# Side-chain changes in a minibinder against FliT

The target was the flagellar protein FliT from Paenibacillus, possibly a single domain of it: MDSLISRLEQLTEHILSRLPDAPYEELSEFVEKRQNLVDDIGKQIVENNQSLTEPQKLVIRSILEHDGAIVARMNAHRLEAQDGLQRRNLAKAQRSAYEAGYTPESILMDRKK

The starting design was a 68-residue minibinder: MSEEEKKIEELLDEAEKIVESESPPSSAAELIYEGMLSALLLVIILGDENKERVKRLIEKAEKKIEEQ

Here is the predicted structure of the unmutated complex.
Amino acid sequence: MDSLISRLEQLTEHILSRLPDAPYEELSEFVEKRQNLVDDIGKQIVENNQSLTEPQKLVIRSILEHDGAIVARMNAHRLEAQDGLQRRNLAKAQRSAYEAGYTPESILMDRKK
Amino acid sequence: MSEEEKKIEELLDEAEKIVESESPPSSAAELIYEGMLSALLLVIILGDENKERVKRLIEKAEKKIEEQ
């Protein structure tokens, strides 16, 4: 338990130090790694009938206090992507008279299914 | 209400705004819902108040991820 919570704390400290410059891919890696750690913590609680200690809870609360800043950075990426789509749709409509439009957007939409 | 409870409630308020907003499907939106899901799971793990609200928000976030 303590090693999982320490890894979660270190992961959080790392992304917080990166927030001004973190690109989408770095945030995506953070989210994936955090989900894996949270799943493992939950699994240990259930499988081992294990409760968190108060020091462990304090660490988790401190991690959650910073989550707003992380979400705000992710939301900035969402809004930038949304704005980029709007500009491309406008440019595509203006260009339709003399150019065939296509887009590599399918590359970015490759998600597990 | 304690300072810690206030911070958790603010997190839940923000999560609710996010899952209730209408946004086009995108990988960036999916990332936000996935990140929020792991944060909500940590709130459940703490075992503090608001368990029913957190469970509802987790279900909404999972549904948003499926819609992406």

Structures and binding outcomes throughout were computed, not measured.

The binder lay with its second helix along a helical face of FliT. At one end, binder Leu31 and Ile32 met the region around target Tyr24, Val31 and Met74. Midway, binder Gly35 and Ser38 hydrogen-bonded to target Arg34. Farther along, binder Leu42, Ile45 and Leu46 covered largely aliphatic surface. Binder Glu4, in the first helix, touched target Arg61, which formed a salt bridge with binder loop residue Asp48.

Each mutant was made from, and compared with, the working design, meaning the best so far. All changes were in the binder.

## Leu46Gln

Leu46Gln was predicted to bind far worse. Leucine had rested against target Lys57, Ile60 and Arg61, whereas the mutant could not be placed reliably. A polar amide probably suited Ile60 and the hydrocarbon stems of the two basic residues poorly.

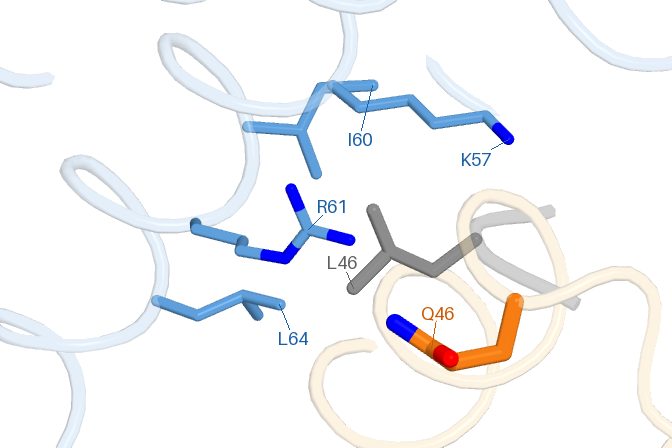
Leu46Gln near target Lys57, Ile60 and Arg61, with the old side chain gray, the new one orange and target residues blue. Dashes in these pictures mark polar contacts in a single prediction; a bond that most other predictions lack is treated as absent in the text.

## Gly35Leu + Leu37Thr

Predicted binding was weaker with Gly35Leu + Leu37Thr. Leu35 replaced glycine's backbone hydrogen bond with side-chain contacts to target Phe30, Arg34, Ile70 and Met74, while Thr37 lost leucine's faint contact with target Gln35. Binder Ile18 and Glu22 gained contacts with target Arg78, but Glu4 and Asp48 both left target Arg61. Neither change could be blamed individually.

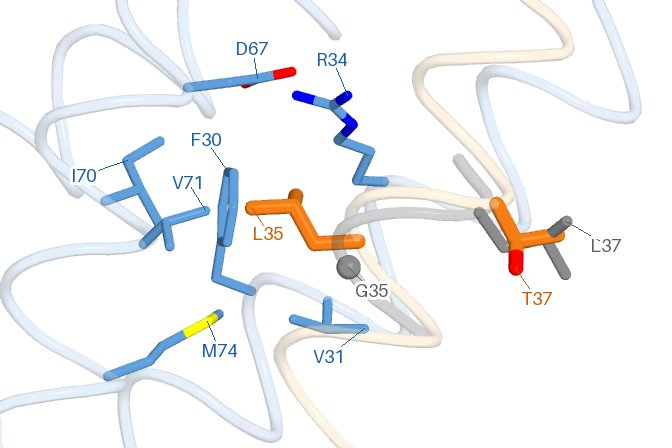
Gly35Leu + Leu37Thr, with target Phe30, Arg34, Ile70 and Met74.

## Ile32Val + Ile45Thr

Ile32Val + Ile45Thr left predicted binding about the same. Val32 kept target Met74 and exchanged Asn75 for Arg78. Thr45 still touched the target's own Ile45 but lost Ile41 and Leu52, and binder Leu46 gained a backbone hydrogen bond to target Lys57. Both positions apparently tolerated some trimming.

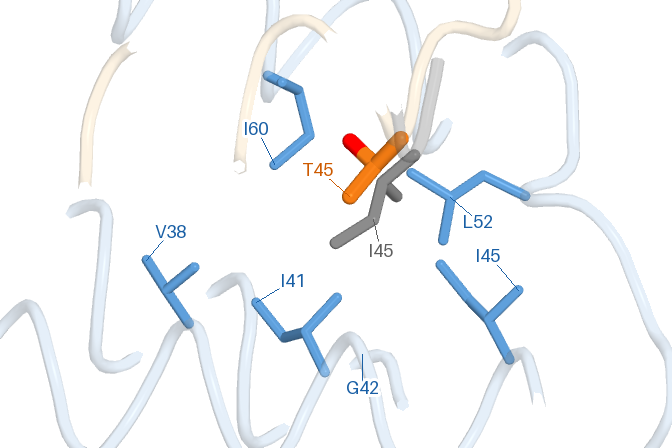
Ile45Thr beside target Ile41, Ile45 and Leu52.

## Ile32Gly

Ile32Gly also made little difference to predicted binding. Isoleucine had contacted target Met74 and Asn75; glycine only grazed Met74. Binder residues 28, 31 and 35 lost contacts too, but binder Ile18 reached target Asn75 and Ser21 hydrogen-bonded to target Arg78, which may have compensated.

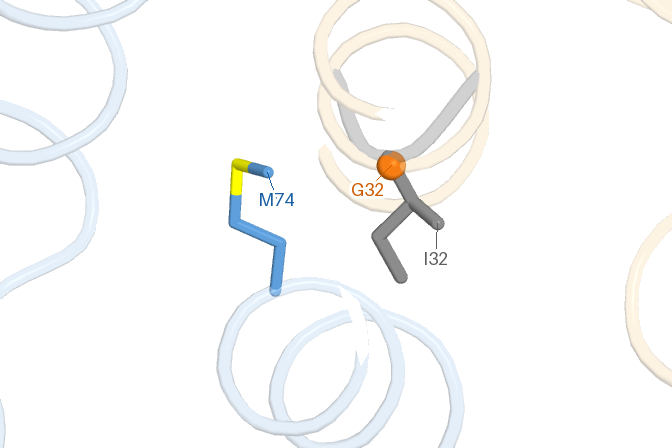
Ile32Gly near target Met74, with the old binder laid onto the new pose.

## Ala29Tyr + Glu30Gln

Ala29Tyr + Glu30Gln was predicted to diminish binding. Where alanine had just brushed target Arg78, tyrosine lay against it and formed a hydrogen bond. Residue 30 had no lasting target contact in either form. The added contacts did not explain the loss.

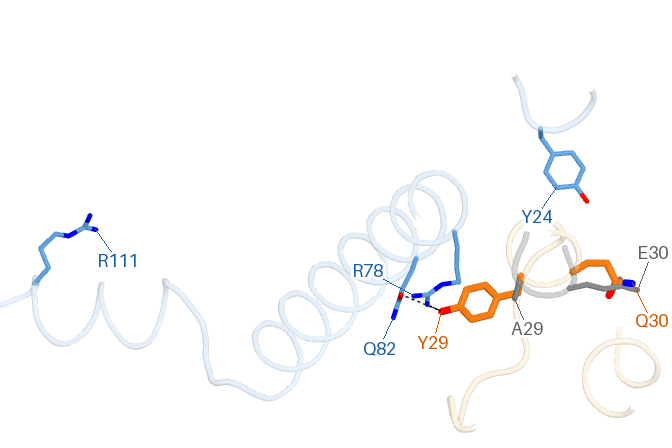
Ala29Tyr + Glu30Gln, with target Tyr24, Arg78 and Gln82.

## Glu4Met + Leu41Phe

With Glu4Met + Leu41Phe, predicted binding was essentially unchanged. Methionine, flexible and unbranched like glutamate, kept the contact with target Arg61. Leu41 had sat against target Val38, but phenylalanine only skimmed Val38 and Gln35, so its larger ring found little surface to bury.

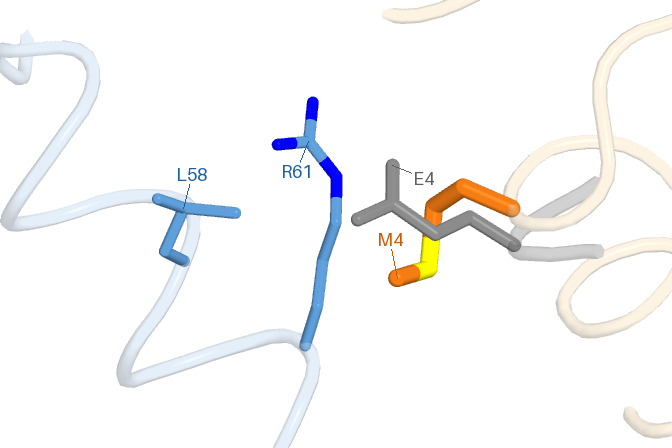
Glu4Met beside target Leu58 and Arg61.

## Leu37Ala

Leu37Ala was predicted to bind far worse, and no dependable complex emerged. Leucine's marginal contact with target Gln35 hardly accounted for this. It may instead have supported the binder's own fold, which could also have mattered in the earlier mutant containing Leu37Thr.

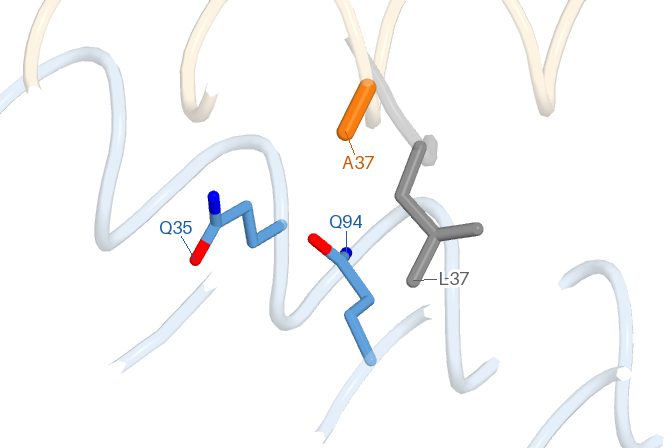
Leu37Ala, with target Gln35 and Gln94.

## Glu30Gln

Alone, Glu30Gln had no appreciable effect on predicted binding. Neither side chain engaged FliT consistently, although binder Ser27 gained a contact with target Tyr24. This pointed to Ala29Tyr as the likely liability in the earlier pair.

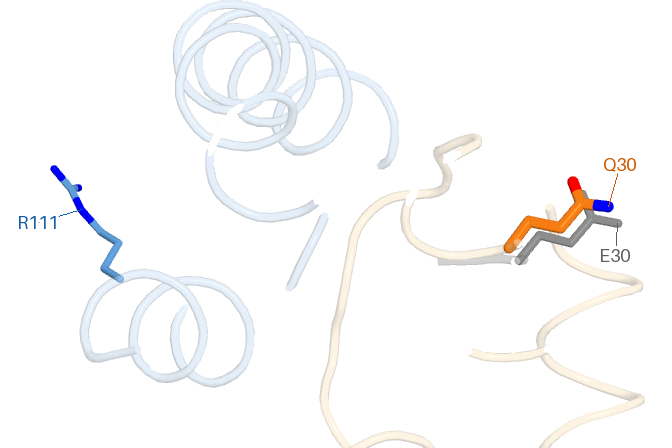
Glu30Gln, with target Arg111.

## Glu34Val

Predicted binding stayed about level with Glu34Val. Glutamate had lightly touched target Val31 and Gln35, and valine settled against Val31. That nonpolar pairing was chemically reasonable but perhaps too small to matter.

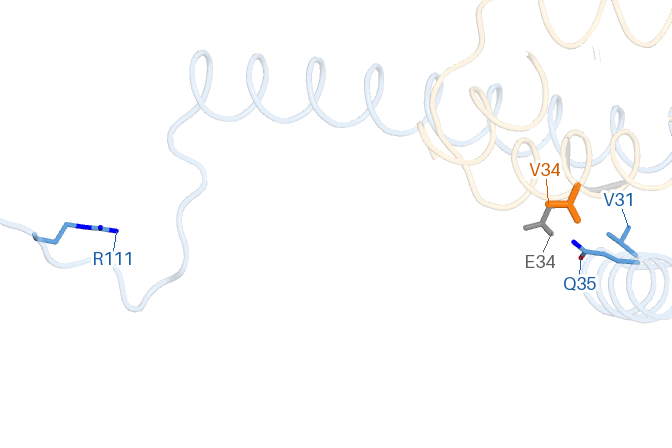
Glu34Val near target Val31 and Gln35.

## Ala29Leu + Leu42Arg

Ala29Leu + Leu42Arg was predicted to diminish binding severely, leaving the pose uncertain. Ala29 had only grazed target Arg78, while Leu42 had nestled among target Leu8, Val38, Ile60 and Leu64. Burying a charge there would plausibly be costly, though Leu29 may have contributed.

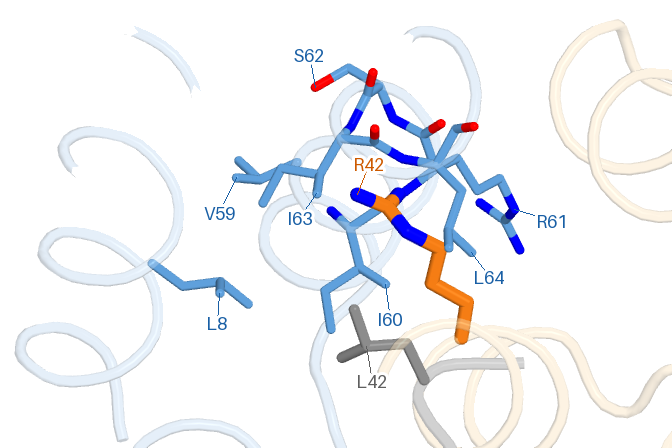
Leu42Arg near target Leu8, Ile60 and Leu64, with the mutant laid onto the earlier design's pose.

## Glu4Leu

Glu4Leu was predicted to bind far worse. Residue 4 moved from target Arg61 to Leu64, and binder Asp48 lost its salt bridge with Arg61. Since methionine had been tolerated alongside Leu41Phe, losing the negative charge seemed an insufficient reason. The branched leucine may have disturbed the arrangement around Arg61.

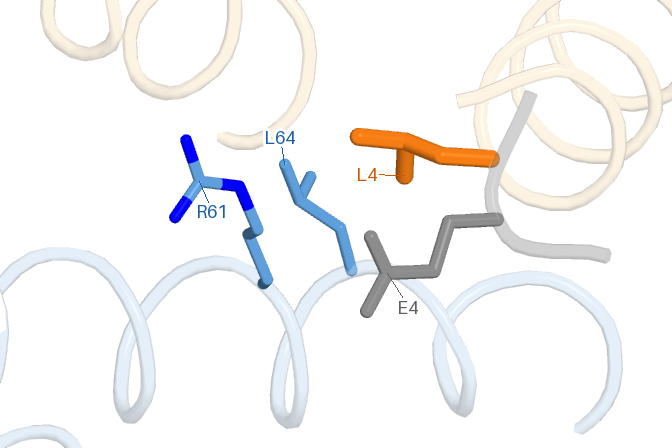
Glu4Leu with target Arg61 and Leu64, the old binder laid onto the new pose.

## Glu4Trp + Asp48Gly

Predicted binding was much weaker for Glu4Trp + Asp48Gly. Tryptophan still touched target Arg61, but glycine gave up the salt bridge and made no stable contact. Losing that bridge was a feature shared with Glu4Leu, although tryptophan's bulk or a looser loop could also have been responsible.

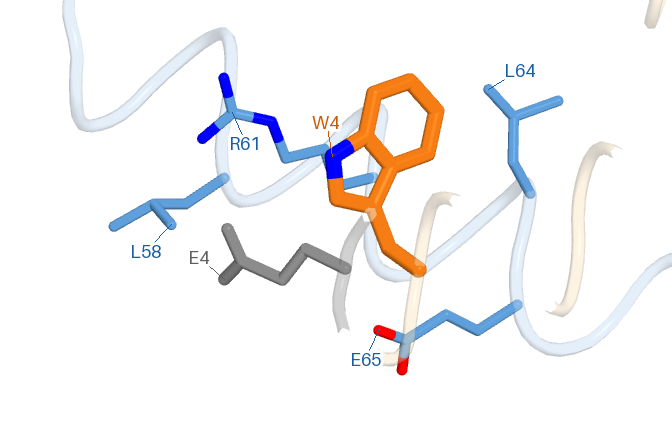
Glu4Trp near target Arg61, Leu64 and Glu65.

## Ala29Gly

Ala29Gly was predicted to bind worse. Both residues touched target Arg78 only faintly, so the contacts offered no explanation. Alanine favors helices, and glycine may have loosened the start of the second helix.

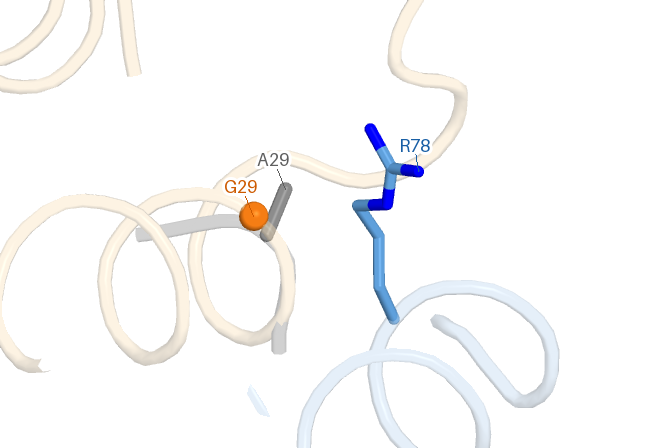
Ala29Gly near target Arg78, with the old binder laid onto the new pose.

## Ser27Lys + Gly35Phe

Ser27Lys + Gly35Phe was predicted to boost binding, and it replaced the starting sequence as the working design. Lys27 traded serine's backbone hydrogen bond to target Tyr24 for a glancing contact. Phe35 gave up glycine's hydrogen bond but filled a pocket lined by target Phe30, Val31, Arg34, Asp67, Ile70, Val71 and Met74.

Burying a ring in this mostly nonpolar hollow was the likelier source of the gain, though neither change was tested alone. Leucine had reached only part of the same lining, in a mutant that also carried Leu37Thr.

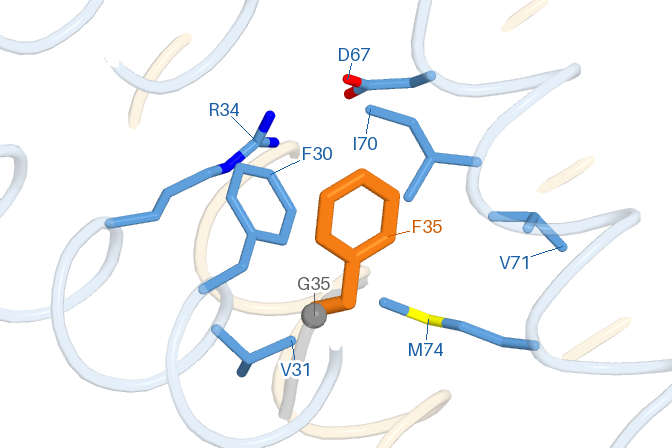
Gly35Phe among target Phe30, Val31, Arg34, Asp67, Ile70, Val71 and Met74.

## Leu31Met + Leu42Lys

Against the new working design, Leu31Met + Leu42Lys was predicted to bind far worse and had no trustworthy placement. Leu31 had contacted target Tyr24, Leu27, Ser28 and Val31, and Leu42 had still occupied its aliphatic pocket. Methionine was the milder substitution, so suspicion fell on the charged lysine, without proof.

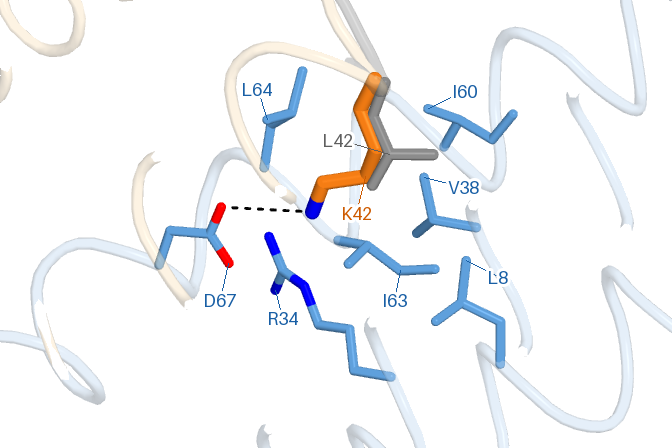
Leu42Lys near target Leu8, Val38, Ile60 and Leu64.

## Ala29Glu + Leu42Tyr

Predicted binding was far weaker with Ala29Glu + Leu42Tyr, and the binder adopted a different pose. Glu29 turned alanine's contact with target Arg78 into a salt bridge. Tyr42 retained target Leu64 but lost Leu8, Val38 and Ile60. The pocket may have excluded a large polar-tipped ring as well as charges, although Glu29 could have shared the blame.

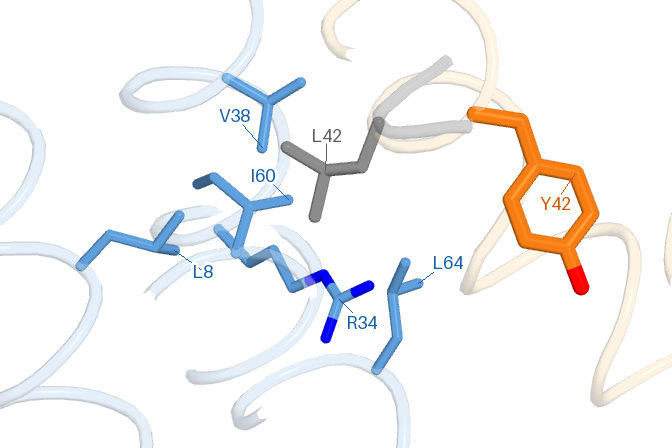
Leu42Tyr, with target Leu8, Val38, Ile60 and Leu64.

## Ala29Val

Ala29Val was predicted to diminish binding. Valine touched target Arg78 as alanine did, but binder Pro24 lost its contact with target Gln82. Together with the glycine and tyrosine results, this suggested a position that needed both small size and a strong helix preference.

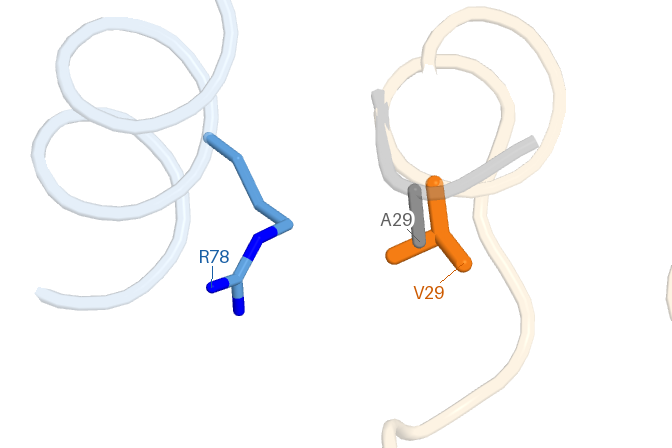
Ala29Val beside target Arg78.

## Ala28His

Ala28His was predicted to bind better and was carried forward. Alanine, near the start of the second helix, had contacted only target Arg78. Histidine kept that contact and reached target Tyr24 and His77. Its flat, polar ring probably suited this mix of aromatic and charged neighbors.

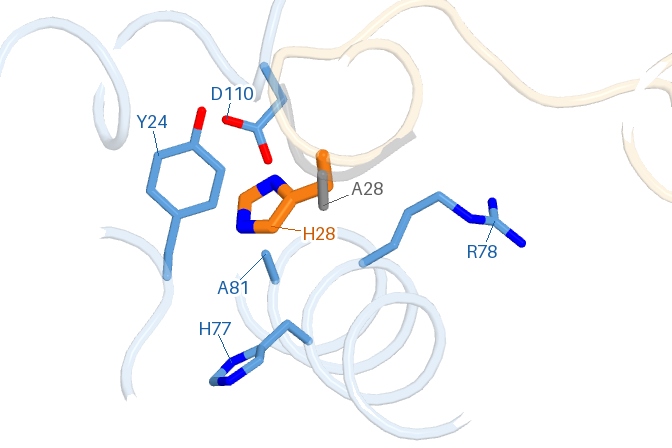
Ala28His among target Tyr24, His77 and Arg78.

## The final design

The best design overall carried Ser27Lys + Ala28His + Gly35Phe: MSEEEKKIEELLDEAEKIVESESPPSKHAELIYEFMLSALLLVIILGDENKERVKRLIEKAEKKIEEQ

It was predicted to bind far better than the starting design, with a confidently modelled interface. Binder Leu42, Leu46 and Asp48 retained their original partners, while in the first helix Lys7 formed a salt bridge with target Glu65 and Leu11 touched target Leu64.

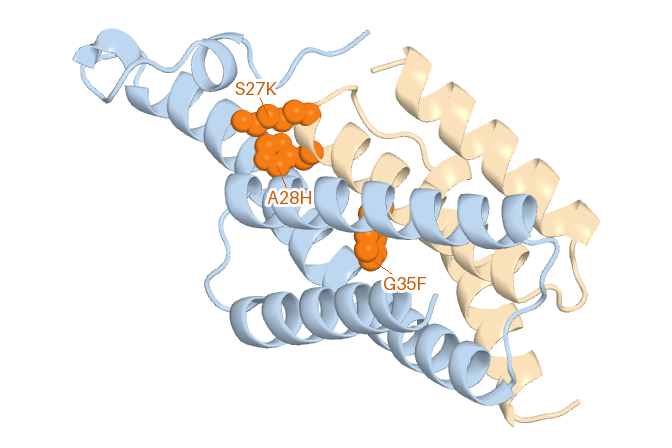
The final complex, with the target pale blue, the binder pale orange and side chains that differ from the start as orange spheres.

## What the predictions favored against FliT

The predictions favored a helix that filled the target's nonpolar pockets. That meant phenylalanine at binder position 35, facing target Phe30, Ile70 and Met74, though it was only tested together with Lys27. It also meant leucines at 42 and 46, around target Ile60, and histidine at 28, reaching target Tyr24, His77 and Arg78. Binder Leu31 stayed in the interface but was never changed alone.

At the edges, the predictions favored keeping binder Asp48 paired with target Arg61, with glutamate or possibly methionine at position 4. Binder Ala29 and Leu37 were best left alone despite their sparse contacts. Positions 30, 32, 34, 41 and 45 accepted certain changes without predicted gain.

The changes to avoid were glutamine at 46, leucine at 4, alanine at 37 and, on the evidence of paired changes, charged residues or tyrosine at 42. Extra contacts with target Arg78 from position 29 never came with stronger predicted binding.